# Mutating a nanobody against an Arcobacteraceae DNA-binding protein

The starting design was a 118-residue nanobody modelled against a DNA-binding protein from Arcobacteraceae, possibly a single domain of it.

Target sequence: MSLVDISSINLIPKLVDEIKSLKSEVLELKQQLKPNYDLSKRAGVMKYLNISDSTVAKYIKEGTFKQGYHYYRELKGSKSIIRFVSGAIEEFKNQRMRK

Starting nanobody: QVQLQESGGGLVQAGGSLRLSCAASGTISSIAYMGWYRQAPGKERELVAGINSAGEAIYADSVKSRFTISRDNAKNTVYLQMNSLKPEDTAVYYCAAILKSDLDRFYWGQGTQVTVSS

Structure prediction before any mutation:
Amino acid sequence: MSLVDISSINLIPKLVDEIKSLKSEVLELKQQLKPNYDLSKRAGVMKYLNISDSTVAKYIKEGTFKQGYHYYRELKGSKSIIRFVSGAIEEFKNQRMRK
Amino acid sequence: QVQLQESGGGLVQAGGSLRLSCAASGTISSIAYMGWYRQAPGKERELVAGINSAGEAIYADSVKSRFTISRDNAKNTVYLQMNSLKPEDTAVYYCAAILKSDLDRFYWGQGTQVTVSS
């Protein structure tokens, strides 16, 4: 085992601090780069989950998306529309990623 | 913290009427949406009626013309007038809200039992 340069050992705490600083900056930049889709709307949900319009309809029909949790209905003019609940949609994506 | 409190449930004979109330309290912002949902034993929770901040109401087909939702914005309270009640209306009725300050989630009440005897 070669002798370790003592000046190199003194740099280890500095390198650890720089790594921690870089990790913090990377996390901050990742937050700034997140897509800002409107998850209250079908089109935003489609883009966020990378699913088709027919898949959204399927999830609603079969109960994968639950009324009163993932979405609710309201009247817009004379039409019933679906509004999504962004926190529930985010949770849904996170659960699928962990599986 | 926002709390929803239902009241007005109980036992009633078929053909009868009940009026449910749901009052919102706590740290309150403007309500974007309030709704009534119900769950019978062994069944999934279903929409009964909902009302937005403009007072526009939507109803499940099974209760249309028999139930009326209304709101009193000054009291942060929503009402469900239930007329011509049927045994199949028997369920726990839950009040739910979406706040303008927190569009990420529903806030739910604890529920009130409605039982319609034949």

Residues are numbered sequentially along each chain, without an antibody numbering scheme. The binder's CDR3 loop lay across the target's loops and the start of a helix: F106 rested against target G68, Y69 and V85, while D104 hydrogen-bonded to target S86 and G87. Along a target strand, binder Y33 and I98 met Y72, and binder I58 met R73. The framework reached target K66, Q67 and G68.

All structures and outcomes here were computed, not measured, with each mutation judged by how a predicted complex rated at its interface.

## N52Y+L103E+R105I

Binder N52, in CDR2, only grazed target E74 and L75. In CDR3, L103 brushed target V85 and S86, and R105 brushed V85. Changed together, they came out behind the start in the prediction and were dropped. The variant could not be placed reliably, so neither the mutation responsible nor the reason was apparent.

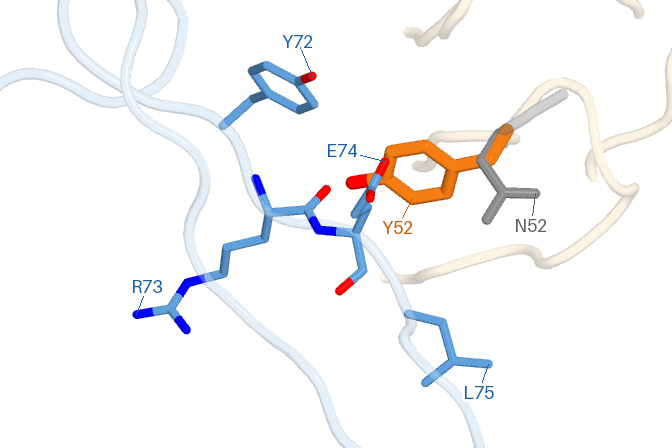
N52Y laid onto the earlier pose near target Y72, R73, E74 and L75, with the old side chain gray, the new one orange and target residues blue. These views use one predicted model apiece and draw its polar contacts as dashes; the text counts only contacts that most of the models share.

## F106I

The ring of binder F106 lay against target G68, Y69 and V85. With isoleucine there, the design fell behind the start and was set aside. No dependable pose emerged. A flat ring can lie close over a glycine's exposed backbone, and branched isoleucine probably covered this patch less well.

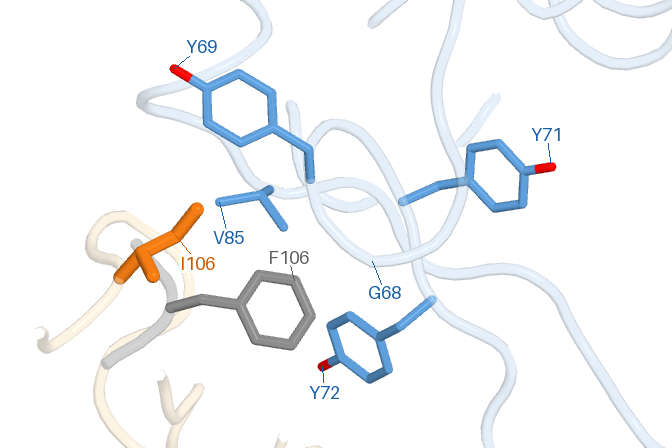
F106I beside target G68, Y69, Y71, Y72 and V85.

## Y33H+I98V+R105Y

Binder Y33 in CDR1 and I98 in CDR3 both leaned on target Y72, while R105 had little hold on V85. This combination came out far ahead in the prediction and became the best design so far.

H33 and V98 both kept contact with target Y72, and V98 also reached V85. Y105 settled against target G87, and the main chain of binder D104 gained a hydrogen bond to S86. Smaller residues at Y72 and a ring over G87 may have seated CDR3 more snugly, but no single mutation could be credited.

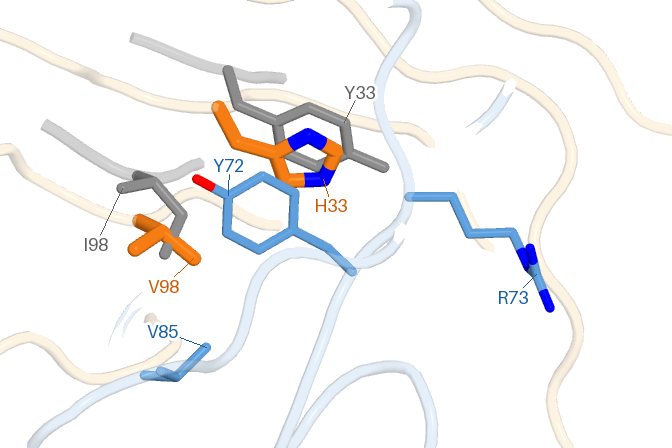
I98V and Y33H near target Y72, R73 and V85.

## V98F

Binder V98 sat against target Y72 and V85. Phenylalanine put the design far behind the best design so far, so valine stayed. The complex no longer had a convincing arrangement, which suggested that a space accepting valine or isoleucine was too tight for a ring.

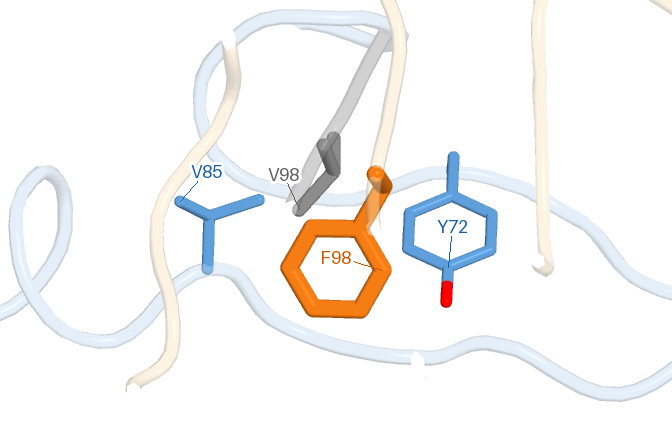
V98F with target Y72 and V85.

## A57T

In CDR2, binder A57 made only glancing contact with target L75. Threonine came out ahead and was carried forward. Its contact with L75 was just as faint, although binder L103 now rested on target S86. The local contacts did not explain the gain.

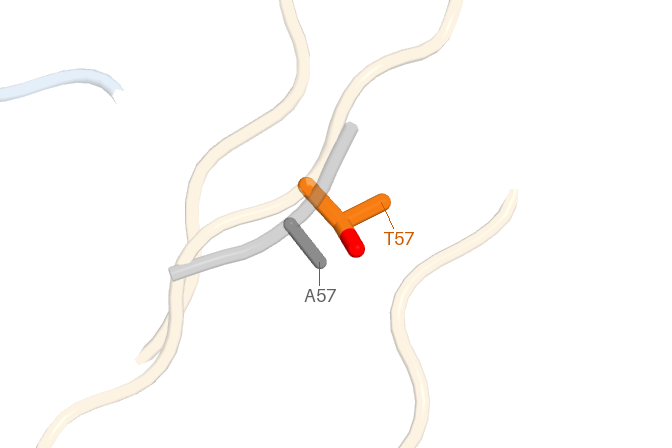
A57T, with no target residue close enough to be drawn.

## D104H

Binder D104 used its main chain to hydrogen-bond to target S86 and to the backbone of G87. The prediction placed histidine far behind, and it was discarded.

The G87 bond survived, but the S86 bond went, as did binder L103's contacts with target S86, G87 and E90. New contacts from binder Y37 to target G68 and binder F106 to target Y71 evidently did not compensate. Acidic side chains often suit the start of a helix, where backbone NH groups are exposed, so removing the charge may have unsettled the loop.

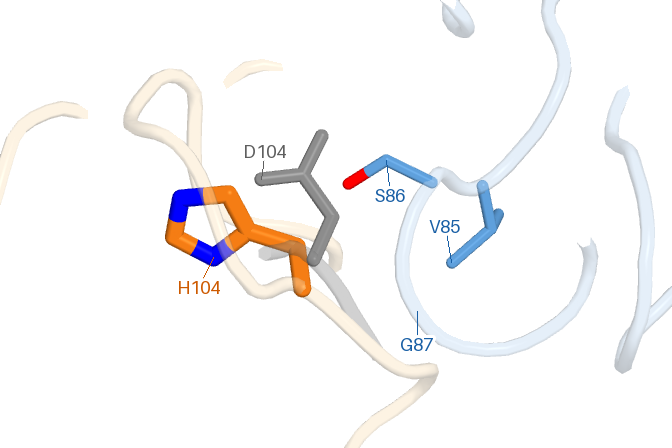
D104H next to target V85, S86 and G87.

## D104E

The same aspartate, bonded to target S86 and G87, was lengthened to glutamate. This design came out ahead and took over as the best design so far. Both main-chain bonds remained, though binder L103 lost its contact with S86. Glutamate may have positioned the negative charge more comfortably, but no new contact accounted for the improvement.

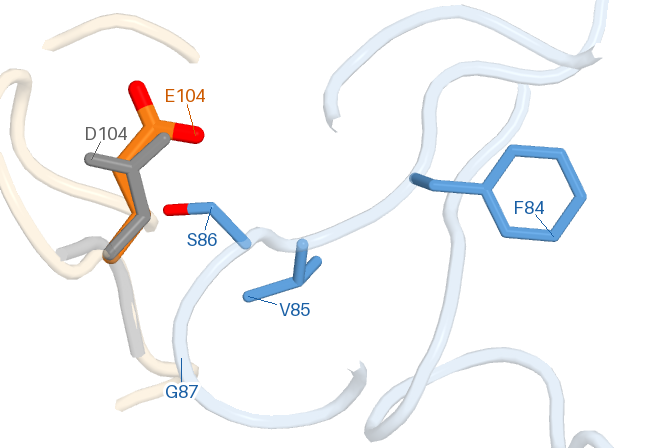
D104E alongside target F84, V85, S86 and G87.

## L103Q

Binder L103 now lay against G87 and E90 on the target helix. Glutamine finished about level in the prediction, and leucine was retained. Q103 hydrogen-bonded to target E90, apparently an even trade for the lost packing.

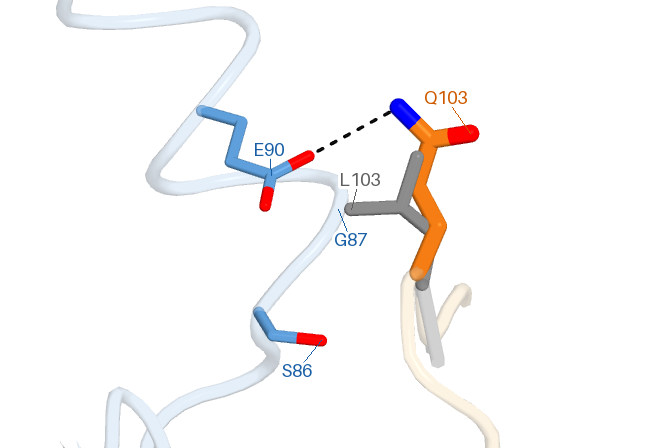
L103Q near target S86, G87 and E90.

## I58N

Binder I58 in CDR2 spanned the target strand at R73, E74 and L75. Asparagine came out behind and was not kept. It still met E74 and L75 but lost R73. Even charged residues have nonpolar stems, which isoleucine probably covered better than a small amide could.

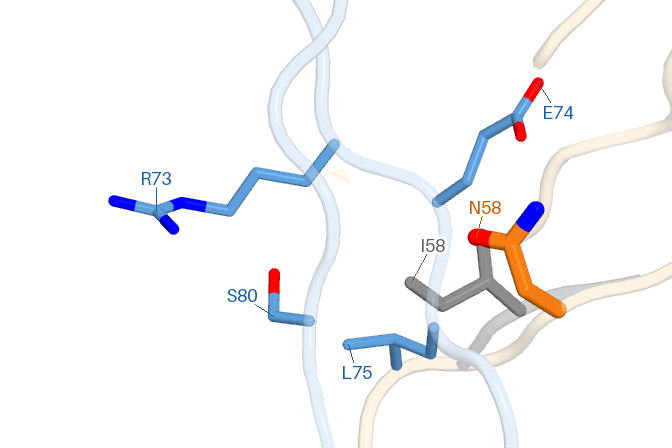
I58N with target R73, E74, L75 and S80.

## Y105K

The ring of binder Y105 covered target G87. Lysine left the design behind the best design so far, and tyrosine stayed. K105 merely skimmed target V85, much as the original arginine had. Binder E104 gained contact with V85 and a hydrogen bond to the S86 backbone, but losing the flat surface over G87 seemed to matter more.

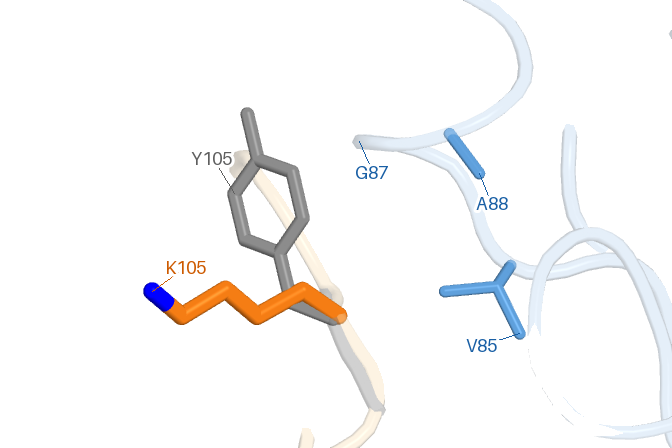
Y105K beside target V85, G87 and A88.

## E104V

Binder E104 held the main-chain bonds to target S86 and G87. The valine design came out far behind and was abandoned. As with histidine, the G87 bond persisted, the S86 bond disappeared and binder F106 picked up target Y71. Binder L103 also lost target E90. Since both acids kept the S86 bond, an acidic side chain likely helped hold the loop in position.

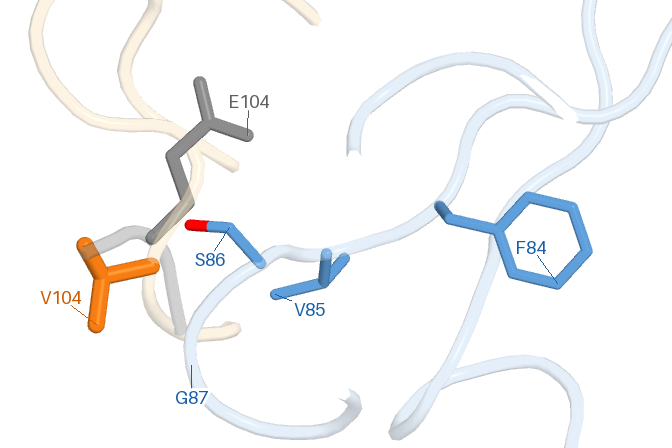
E104V near target F84, V85, S86 and G87.

## L103V

Binder L103, resting on target G87 and E90, was shortened to valine. The prediction put the two roughly even, so leucine remained. V103 came only lightly into contact with target S86, G87 and E90, implying that leucine's packing contributed little.

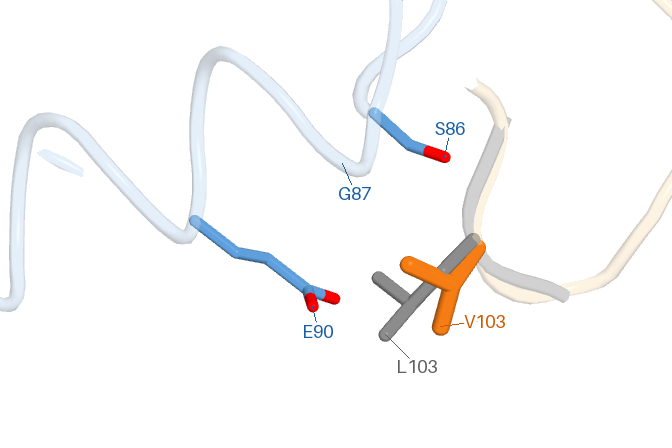
L103V with target S86, G87 and E90.

## N52I+Y105R+F106Y

Binder N52 grazed target E74, Y105 covered G87, and F106 by now touched G68, Y69, Y72 and V85. The triple mutant came out far behind and went no further. Its position on the target was uncertain. Losing the ring at 105 was a plausible contributor, given the lysine result, but the other mutations could not be cleared.

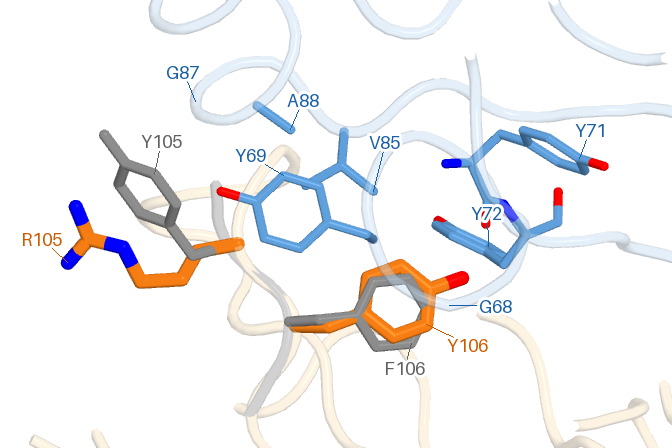
F106Y and Y105R laid onto the earlier pose near target G68, Y69, Y71, Y72, V85, G87 and A88.

## D102W

Binder D102 in CDR3 was only just within reach of target S86. Tryptophan fell behind in the prediction and was dropped. Yet it reached target L33, K34 and P35, and its main chain hydrogen-bonded to S86. The added contacts did not explain the decline, though accommodating so large a ring may have strained the loop.

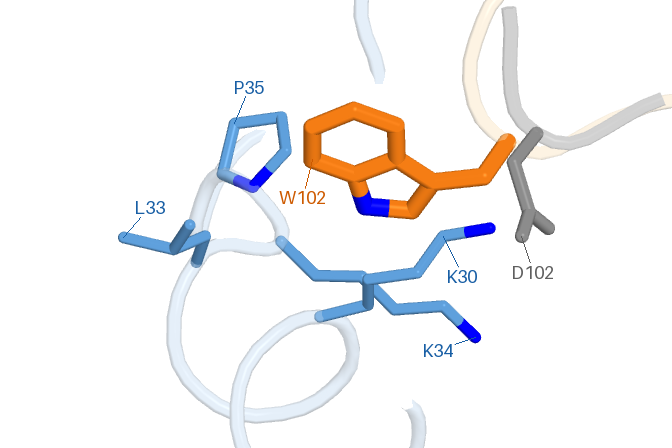
W102 and the D102 it replaced, near target K30, L33, K34 and P35.

## D102T

The same aspartate at the fringe of target S86 became threonine. It came out neither ahead nor behind to any real degree, and aspartate stayed. T102 also formed a main-chain bond to S86, so that bond alone did not appear to bring an advantage.

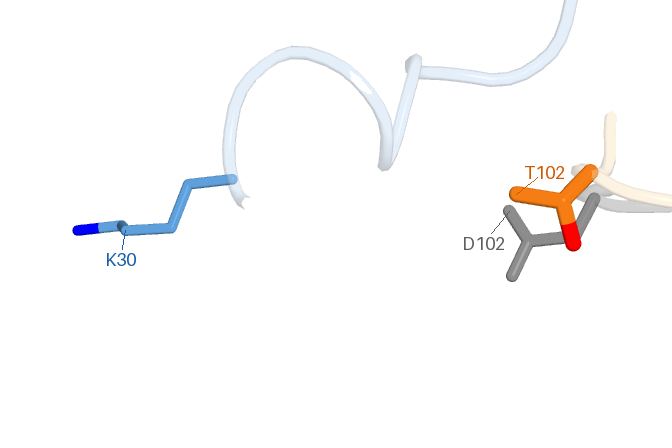
D102T near target K30.

## Y105W

Binder Y105, over target G87, was enlarged to tryptophan. The result was close to a tie, and tyrosine was kept. W105 preserved the G87 contact and extended to target A88 and E91. An aromatic face over G87 seemed sufficient, with little to gain from more area.

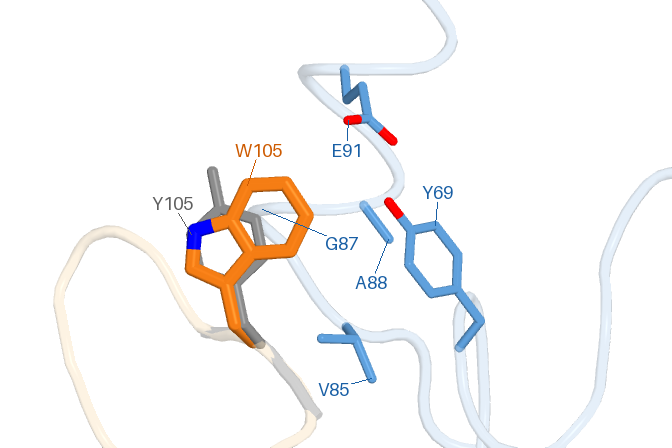
Y105W with target Y69, V85, G87, A88 and E91.

## L103R

Arginine replaced binder L103, which touched target G87 and E90. This design drew about level with the best design so far and was not adopted. R103 lay along E90 and formed a salt bridge with it. Such pairs can yield little at a protein surface, where water competes for both charges.

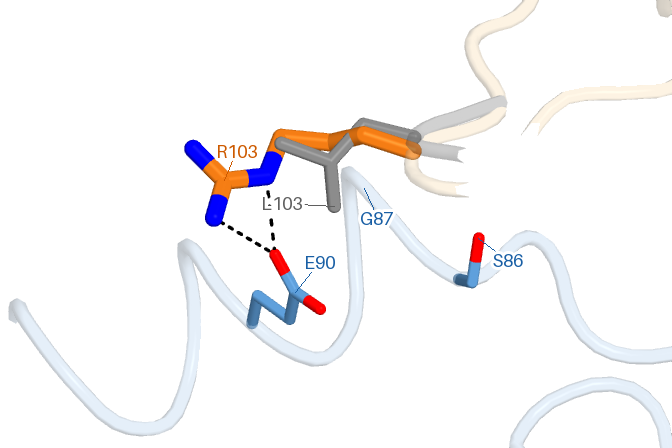
L103R beside target S86, G87 and E90.

## N52H+Y105L+F106L

Binder N52 lightly touched target E74, while the rings of Y105 and F106 covered G87 and the patch of G68, Y69, Y72 and V85, respectively. The prediction put this design far behind, and it was discarded. No trustworthy pose was found. Removing both rings was a likely cause, consistent with Y105K and F106I, although N52H was never tested alone.

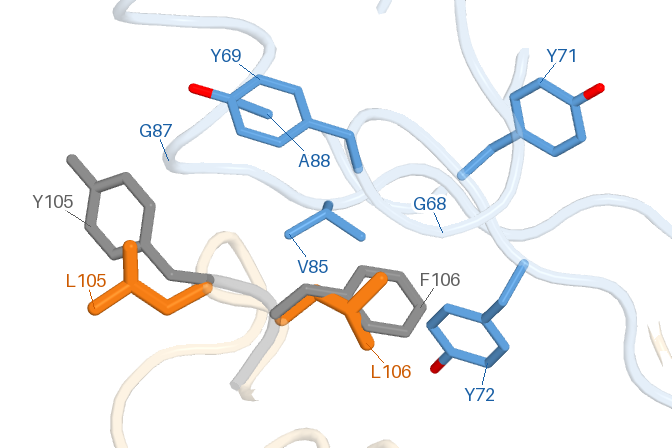
F106L and Y105L laid onto the earlier pose near target G68, Y69, Y71, Y72, V85, G87 and A88.

## The final design

The best design overall carried Y33H+A57T+I98V+D104E+R105Y. It came out far ahead of the start, with a confidently predicted interface.

Final nanobody: QVQLQESGGGLVQAGGSLRLSCAASGTISSIAHMGWYRQAPGKERELVAGINSAGETIYADSVKSRFTISRDNAKNTVYLQMNSLKPEDTAVYYCAAVLKSDLEYFYWGQGTQVTVSS

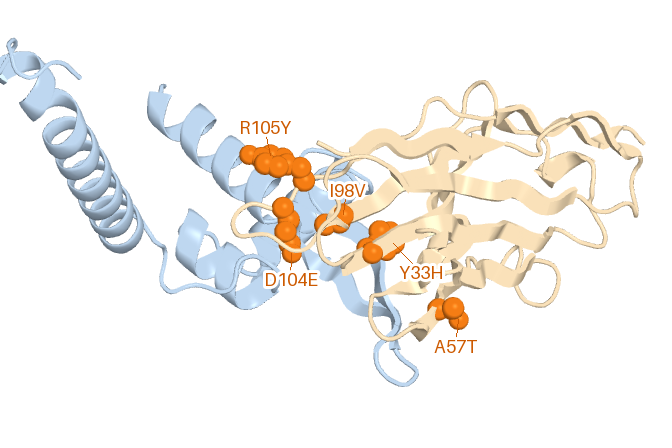
The whole final complex, with the target pale blue, the binder pale orange and side chains that differ from the start as orange spheres.

## What this target wants from a binder

The predictions favored an interface carried mainly by CDR3: phenylalanine at binder 106 over target G68, Y69, Y72 and V85; tyrosine or tryptophan at 105 over G87; and an acid at 104, preferably glutamate, with main-chain bonds to S86 and G87.

Around that core, they favored a compact aliphatic residue at binder 98 against target Y72, isoleucine at 58 along the R73–L75 strand, and threonine at 57. Binder H33 also met Y72 but was never tested alone. Framework W108 lay against target G68 and hydrogen-bonded to its backbone. Binder E56 sat near the like-charged target E74, a possible liability left unexplored.

Binder 103 accepted leucine, glutamine, valine or arginine about equally, and 102 accepted aspartate or threonine. The predictions argued against bulky rings at 98 or 102, asparagine at 58, losing the acid at 104, and giving up the rings at 105 or 106.